Side-chain changes in a nanobody modelled against a bacterial ACT domain

The starting design was a nanobody that lay across the β-strands of an ACT domain-containing protein from Bacillota. Structures and outcomes alike were computed, so every effect on binding is a prediction. Residues are numbered sequentially along each chain, not by an antibody scheme.

Target sequence: MVQQLSVFLQNKPGKLAALTRALAEGGIDIRALSIADTTDFGILRLLVSDTAKAKAILDAGNYAAGITGVTVVAVPDVPGGLARVLTLLADGGVDIEYMYSLIGRGEDRAYMVFRVSDEARLLALLEQDGLSTIADAQLGIR

Starting nanobody: QVQLQESGGGLVQAGGSLRLSCAASGNTSRIKEMGWYRQAPGKEREFVAAIDSLDEIFYADSVKGRFTISRDNAKNTVYLQMNSLKPEDTAVYYCASDLGRYWGQGTQVTVSS

Here is the predicted structure of the unmutated complex.
């Protein structure tokens, strides 16, 4: 499992900019980012270069932040590569709570973050189809 | 088409405890997240705690270590256990689902010094 930083935000002007500036001032590189929001609130999800340091920075800024385990999948970077993975999960009865991509790409692969209803089932389905998961160290995450 | 009903509010002395409940009804099969918010007189509504369908949990810094959110999926109910209550915790507490898509009516919590 890869460590994700999750942050619950009130949607006010400049909040996200301030958060990303605080991380940058602490030398934290953002490897993946996703936001799910309504008008007033959002959940920011991050993969960062140093999760514990980033968490400490956000705690010092009084953000509601936590650490959650997610799975990173190397998806073939060709037409239909993501559809193959999504079809595999659907046929296998694995519900996706959320997913998002990493910033940047490997040479011939896209890295996708998944949070799913059944992690063990996800891993089994991926192995059967010859698909790989990616560890923190492979992403340069401490 | 989701209805949320809070209960468990009341008057309590500082240092005391309360347990809030939020029962969801209606089209509950699609709820991805439930949370607690509060609003004190003259202040904006603020986030307190949230839990998603896979038990990802969030707490505001002001309540970490004192409040605990949990859920019972069989009852479509989310709980907020509030310990070590302070006068600053006095507010109307609201239950919401899906980041504020649906709101309950609120329950008053008053913490006396």
């Amino acid at each position: 499992m890869v460590q994700q930083l999750s942050v619950f935000l009130q949607n006010k002007p400049g909040k996200l900019a301030a958060l990303t500036r605080a991380l940058a001032e602490g030398g934290i590189d953002i490897r993946a980012l996703s936001i799910a929001d309504t008008t007033d609130f959002g959940i920011l999800r991050l993969l960062v270069s140093d999760t514990a340091k980033a968490k400490a920075i956000l705690d010092a800024g009084n953000y509601a932040a936590g650490i959650t385990g997610v799975t990173v999948v190397a998806v073939p970077d060709v037409p239909g590569g993501l559809a193959r993975v999504l079809t595999l999960l659907a046929d296998g009865g694995v519900d996706i709570e959320y997913m998002y991509s990493l910033i940047g790409r490997g040479e011939d692969r896209a890295y996708m973050v998944f949070r799913v209803s059944d992690e063990a089932r996800l891993l089994a389905l991926l192995e059967q189809d010859g698909l790989s998961t990616i560890a923190d160290a492979q992403l340069g995450i401490r | 088409q989701v209805q949320l009903q809070e209960s468990g509010g009341g008057l309590v002395q500082a240092g005391g405890s309360l347990r809030l409940s939020c029962a969801a009804s209606g089209n509950t099969s699609r709820i991805k997240e439930m949370g607690w918010y509060r609003q004190a007189p003259g202040k904006e509504r603020e986030f307190v705690a949230a839990i998603d369908s896979l038990d990802e949990i969030f707490y505001a810094d002001s309540v970490k270590g004192r409040f605990t959110i949990s859920r019972d999926n069989a009852k479509n109910t989310v709980y907020l256990q509030m310990n070590s209550l302070k006068p600053e915790d006095t507010a109307v507490y609201y239950c919401a689902s899906d980041l504020g898509r649906y709101w309950g009516q609120g329950t008053q919590v008053t913490v006396s010094s």

The binder's CDR2 ran from target Glu97 and Arg115 to the strand bearing Ser6 and Phe8, while its CDR3 reached the region from Asp37 to Ile43. Binder framework residues Tyr37, Phe47 and Trp103 rested against target Phe8 or Phe41, and binder Glu44 and Lys64 formed salt bridges with target Lys12 and Asp59, respectively. Each mutant was compared with the parent sequence, meaning the best design at that point.

The first mutant, E33F, altered a CDR1 glutamate that only grazed target Phe8. Predicted binding was diminished. The new ring packed against target Phe8 and Ile43, but binder Tyr37 lost contact with Phe8, suggesting that the added bulk displaced existing packing.

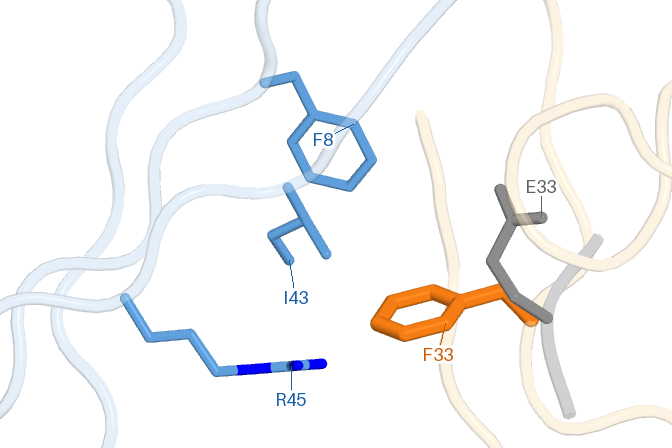
E33F beside target Phe8, Ile43 and Arg45, with the old side chain gray, the new one orange and target residues blue, as in all close-ups. Only one of the repeated predictions is pictured each time, with dashes for its possible hydrogen bonds; a bond that most other predictions lack is treated as absent in the text.

L99P replaced a CDR3 leucine that touched target Phe8, Asp37, Thr38, Phe41 and Ile43 and made a backbone hydrogen bond to Thr38. It was predicted to leave a far poorer binder than the parent sequence. No reliable pose emerged. Proline lacks an amide hydrogen and constrains the backbone, so it may have disrupted both bond and packing.

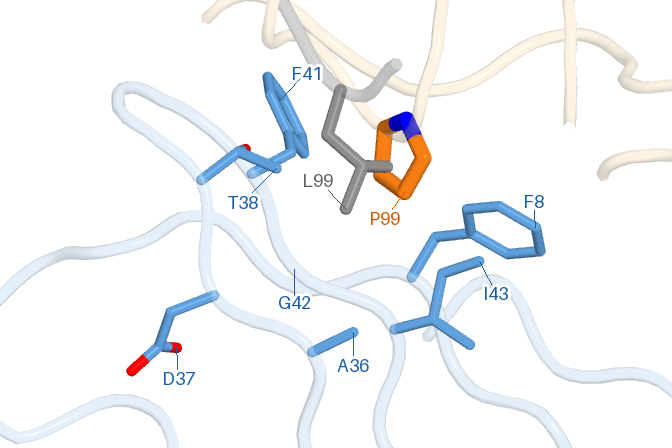
L99P with target Phe8, Thr38, Phe41 and Ile43.

D52E+E56Q+I57L changed CDR2. Binder Asp52 had paired with target Arg115 while lying near the like-charged Glu97. Binder Glu56 had formed salt bridges with target Arg45 and Arg115 and hydrogen bonds with Ser6 and Thr68, and Ile57 had no lasting contact. Together the mutations favored predicted binding, and this mutant became the parent sequence. Glu52 packed on target Ile43 and paired with Arg45, Gln56 touched Ser6 and Gly66 and hydrogen-bonded to Thr68, and Leu57 stayed out of contact. Binder Phe58 also reached target Ala64. The acidic charge may have been better placed, although this comparison could not apportion credit.

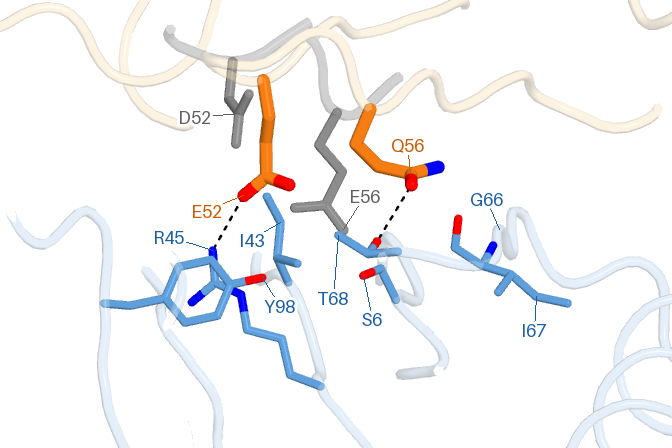
D52E and E56Q with target Ser6, Ile43, Arg45, Gly66 and Thr68.

F58D removed a CDR2 ring that lay against target Ser6, Val7, Phe8, Ile43 and Ala64. The binder bearing it was predicted to fall far short of the parent sequence. It could not be placed with confidence, plausibly because a short, charged side chain could not cover this largely nonpolar patch and would be costly to bury.

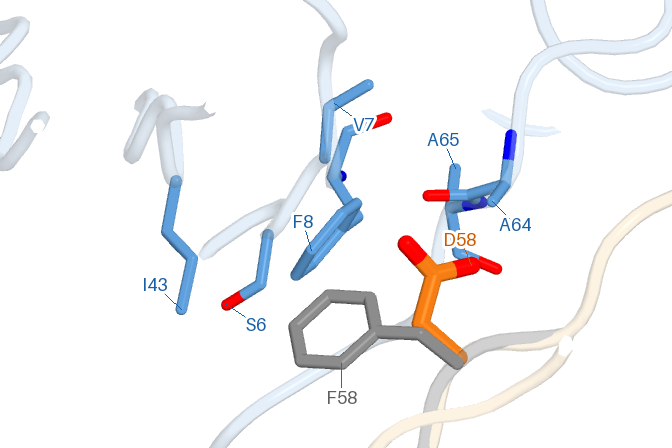
F58D, overlaid on the earlier design's pose, with target Ser6, Val7, Phe8, Ile43 and Ala64.

L99W enlarged binder Leu99, whose contacts around target Phe8 and Phe41 now included Gly42. The mutant's predicted affinity sank far below that of the parent sequence. Its position on the target was uncertain, and the indole was probably too large for the space.

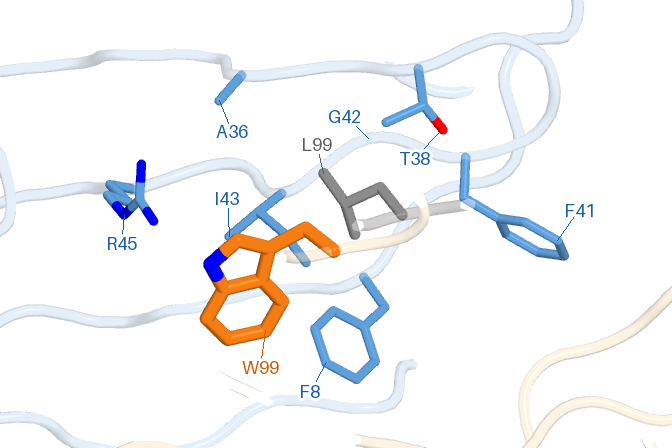
L99W with target Phe8, Thr38, Phe41, Gly42 and Ile43.

S53T+L54I+F58V introduced three β-branched residues. Binder Ser53 had hydrogen-bonded to target Glu97, Leu54 had packed on Glu97, Arg115 and Ser117 with a backbone hydrogen bond to Arg115, and Phe58 had covered the patch beside Phe8. With these mutations, the target was expected to find the nanobody a much looser partner. No dependable pose was obtained. Loss of the ring and branching near the backbone were both possible causes.

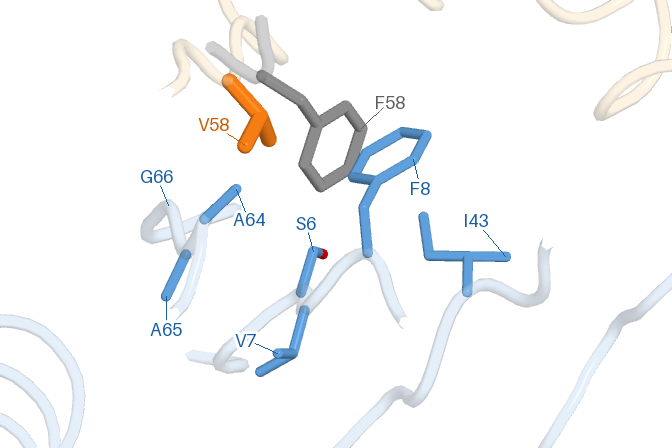
F58V with target Ser6, Val7, Phe8, Ile43 and Ala64.

Mutant Q56L exchanged the glutamine that touched target Ser6 and Gly66 and hydrogen-bonded to Thr68. Predicted binding was essentially preserved, and the parent sequence was retained. Leu56 packed on target Gly66 and Thr68, while binder Leu54 lost its backbone bond to Arg115. Nonpolar contact apparently compensated for the missing hydrogen bonds.

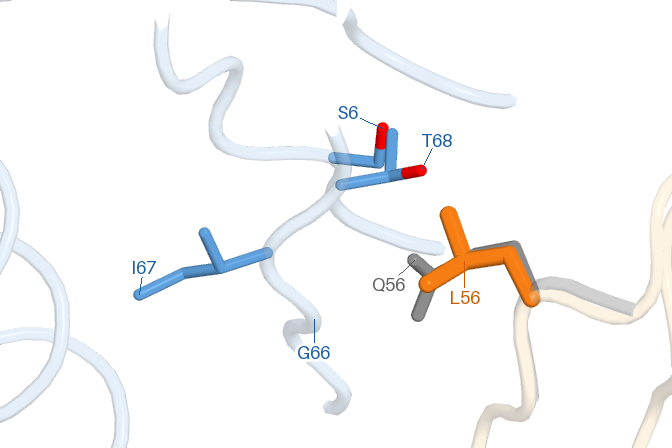
Q56L with target Ser6, Gly66, Ile67 and Thr68.

E33M placed a flexible hydrophobic residue where binder Glu33 had brushed target Phe8. It was predicted to yield a much poorer binder than the parent sequence. Met33 packed on Phe8 and new hydrogen bonds appeared elsewhere, but binder Glu52 left target Ile43, Gln56 left Ser6, and Leu54 lost its bond to Arg115. As with phenylalanine, added contact here seemed to unsettle other parts of the interface.

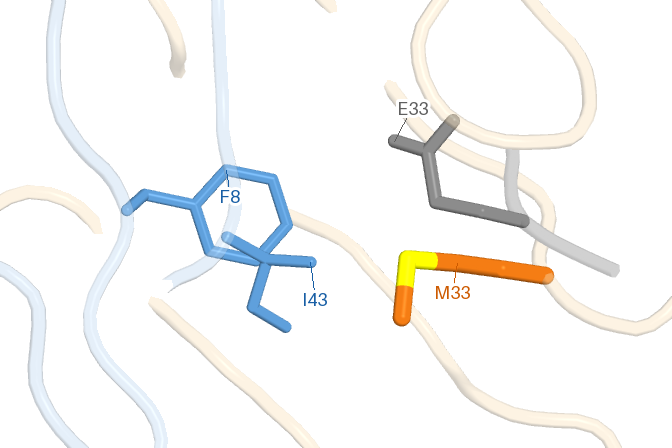
E33M with target Phe8 and Ile43.

D55G removed the side chain of a CDR2 aspartate that had no steady contact with the target. The mutation favored binding in the model and was carried forward. Gly55 made no steady contact either, so contacts did not explain the gain. Glycine may have eased the turn of the loop, or the loss of a negative charge may have helped.

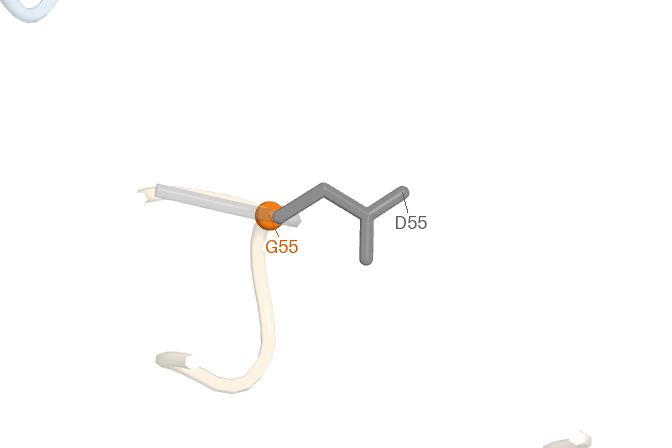
D55G, with no target residue near enough to be drawn.

L54K+F58Y+D98T changed the leucine lying on target Glu97, Arg115 and Ser117, the phenylalanine beside target Phe8, and a CDR3 aspartate that scarcely reached Thr38. The binder bearing them was predicted to underperform the parent sequence by a wide margin. Lys54 still packed on Glu97 and Arg115 and hydrogen-bonded to the backbone of target Val116 and Ser117, Tyr58 lost the contact with Ile43, and Thr98 remained marginal. A positive charge beside Arg115 or a hydroxyl on the nonpolar patch could have been responsible, but neither was tested alone.

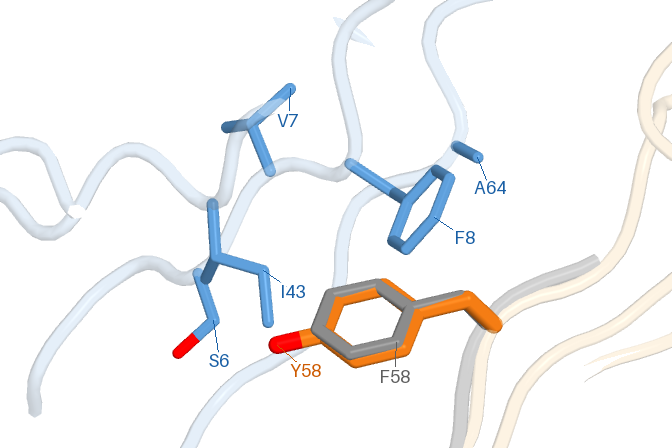
F58Y with target Ser6, Val7, Phe8, Ile43 and Ala64.

S53R replaced the serine that hydrogen-bonded to target Glu97. The mutant's predicted affinity rose above that of the parent sequence, which it succeeded. Arg53 formed a salt bridge with Glu97, binder Lys32 gained a hydrogen bond to the backbone of that residue, and binder Leu54 reached target Val116. A long, positive side chain probably suited this acidic edge, which also held target Asp95.

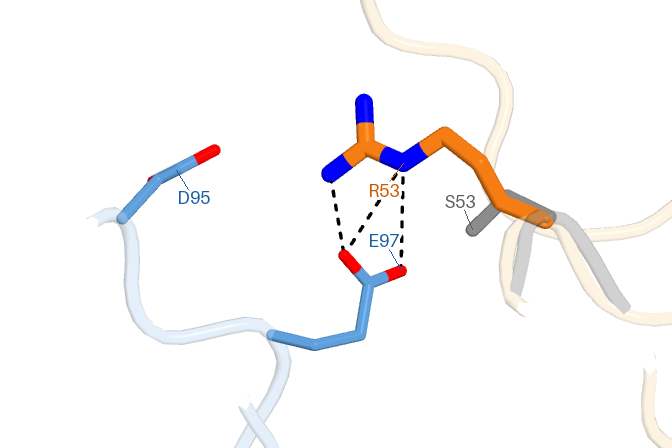
S53R with target Asp95 and Glu97.

A50S+L54F+F58G altered binder Ala50, which touched target Phe8, Leu54, which lay along Glu97 and Arg115 to Ser117, and Phe58, which spanned the patch from Ser6 to Ala64. The resulting nanobody was expected to be a far looser partner for the target. It had no convincing pose. Removing the ring at 58 may have been enough, although the other mutations could have contributed.

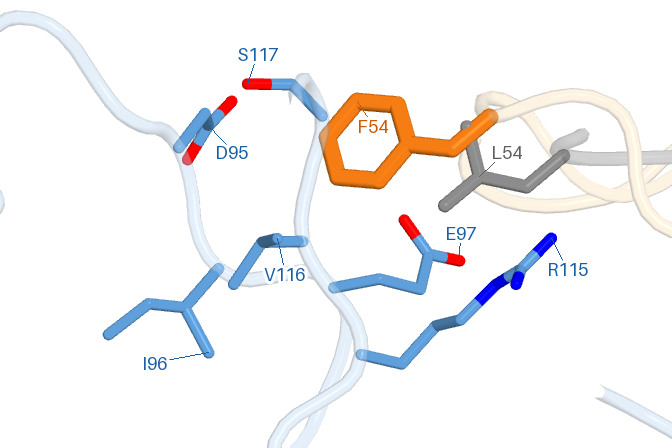
L54F with target Glu97, Arg115, Val116 and Ser117.

Mutant L54V shortened the leucine that packed on target Glu97, Arg115, Val116 and Ser117. Computed binding was diminished. Val54 kept the first two contacts and the backbone bond to Arg115 but no longer reached Val116 or Ser117, suggesting that the length of leucine mattered.

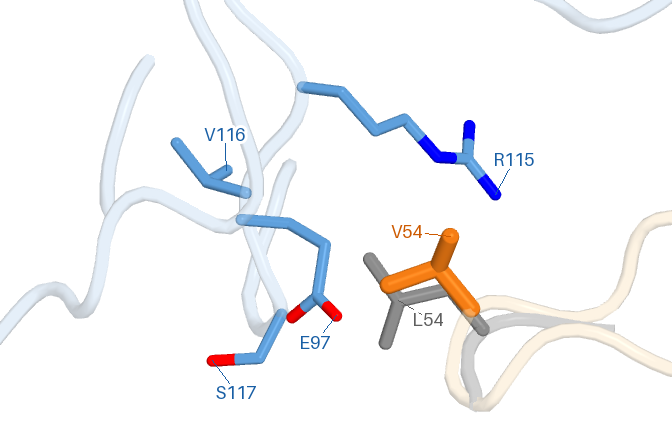
L54V with target Glu97, Arg115, Val116 and Ser117.

L99Y put a phenol in place of the leucine lodged among target Phe8, Ile43 and the Asp37 to Gly42 segment. It was predicted to bind less well than the parent sequence. Tyr99 kept Phe8, Ile43 and the backbone bond to Thr38, and hydrogen-bonded to target Arg45, but lost its packing on Asp37, Thr38, Phe41 and Gly42. Binder Tyr37 and Glu52 also lost packing contacts. New polar bonds apparently did not repay the poorer fit.

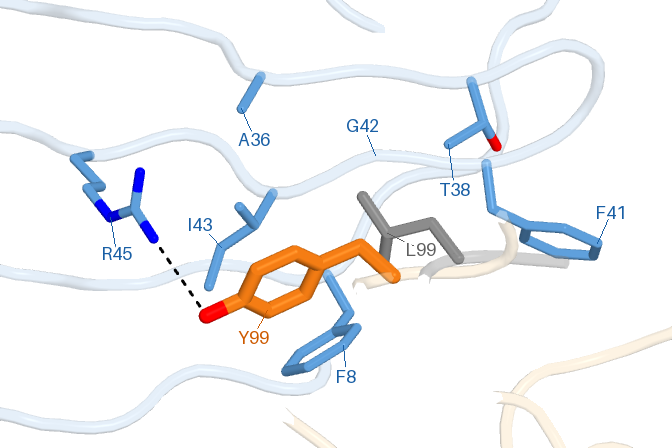
L99Y with target Phe8, Thr38, Phe41, Ile43 and Arg45.

L99V trimmed the same leucine, with the same target neighbours, by one carbon. Its influence on predicted binding was roughly neutral, and leucine was kept. Val99 gave up packing on target Asp37 and Thr38 but retained Phe8, Phe41, Gly42, Ile43 and the backbone bond. A compact aliphatic group that preserved these contacts seemed sufficient.

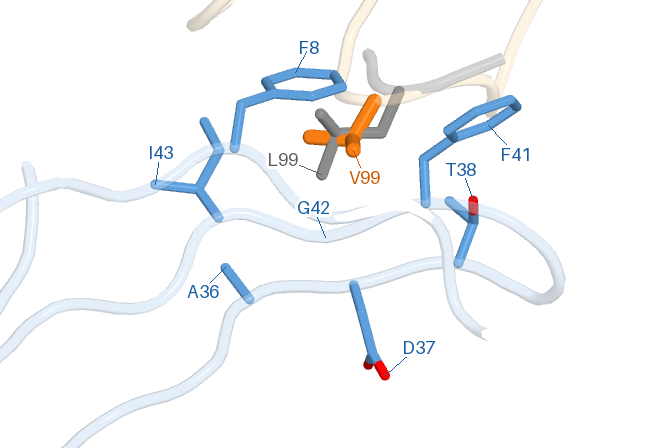
L99V with target Phe8, Asp37, Thr38, Phe41, Gly42 and Ile43.

F58M substituted a flexible chain for the ring on target Ser6, Val7, Phe8, Ile43 and Ala64. In the model, the binder bearing it greatly underperformed the parent sequence. Met58 missed Val7 and Ala64, and binder Ala50 lost contact with Phe8. Hydrophobicity alone appeared unable to replace a broad, rigid surface.

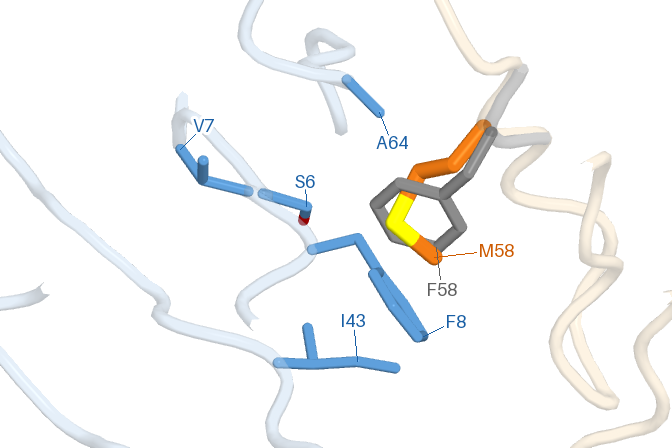
F58M with target Ser6, Val7, Phe8, Ile43 and Ala64.

F58L offered that patch a branched aliphatic residue instead of phenylalanine. Predicted affinity dropped below that of the parent sequence. Leu58 touched target Ser6, Ile43 and Ala65 but not Val7, Phe8 or Ala64. Binder Ala50 again left Phe8, and Gln56 lost its hydrogen bond to Thr68. Incomplete coverage was the likely cause, although the contacts did not explain why leucine cost less than methionine.

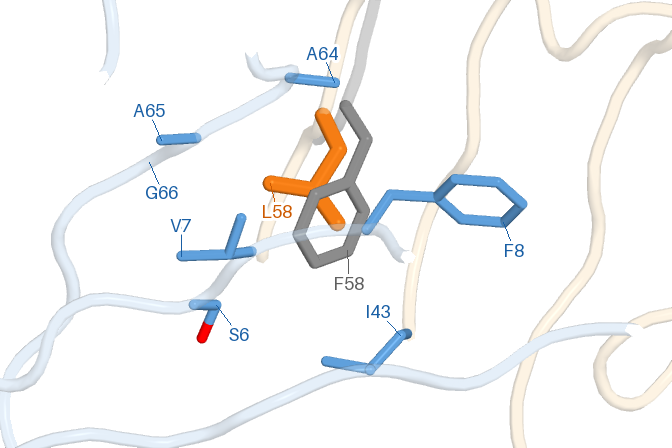
F58L with target Ser6, Phe8, Ile43, Ala64 and Ala65.

E52D restored the original aspartate in place of the glutamate that packed on target Ile43 and paired with Arg45. The target was expected to find this mutant a much looser partner than the parent sequence. Asp52 paired with target Arg115 instead, while binder Gln56 lost its bond to Thr68 and Phe58 left Ala64. The extra methylene of glutamate therefore seemed important in this background, probably because it brought Ile43 and Arg45 within reach.

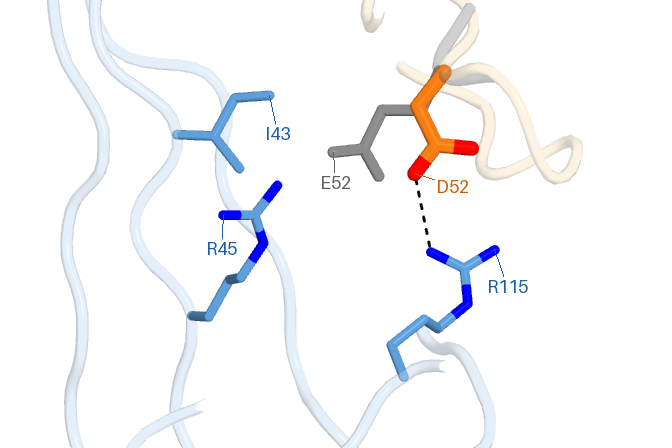
E52D with target Ile43, Arg45 and Arg115.

The best design overall carried D52E+S53R+D55G+E56Q+I57L, all in CDR2. It was predicted to bind far better than the starting design, and its interface was modelled with confidence.

Final nanobody: QVQLQESGGGLVQAGGSLRLSCAASGNTSRIKEMGWYRQAPGKEREFVAAIERLGQLFYADSVKGRFTISRDNAKNTVYLQMNSLKPEDTAVYYCASDLGRYWGQGTQVTVSS

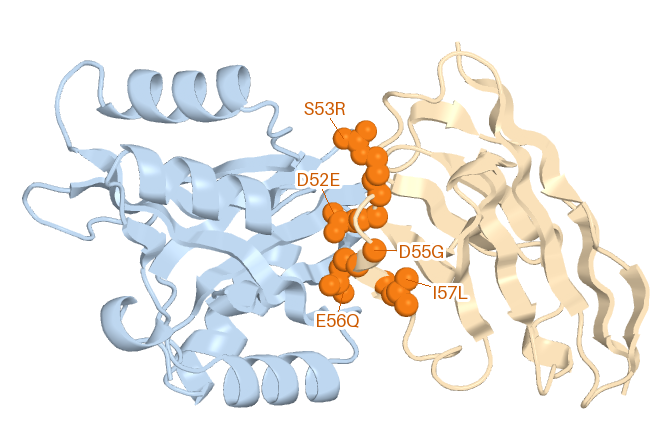
The whole final complex, with the target pale blue, the binder pale orange and the side chains that differ from the start as orange spheres.

Taken together, the predictions favored close nonpolar packing around target Phe8 and Ile43, flanked by complementary charges. That packing came chiefly from phenylalanine at binder position 58 and a compact aliphatic residue, leucine or valine, at 99, supported by framework aromatics against target Phe8 and Phe41. The models also favored glutamate at binder position 52 to reach target Arg45, arginine at 53 to pair with target Glu97, and leucine at 54 to lie along target Arg115 to Ser117. Glycine was preferred to aspartate at 55, while 56 accepted glutamine or leucine.

The predictions disfavored non-aromatic replacements at binder position 58, proline or large aromatics at 99, shorter side chains at 52 and 54, and phenylalanine or methionine at 33. In these models, an added contact was of little value when it displaced packing already in place.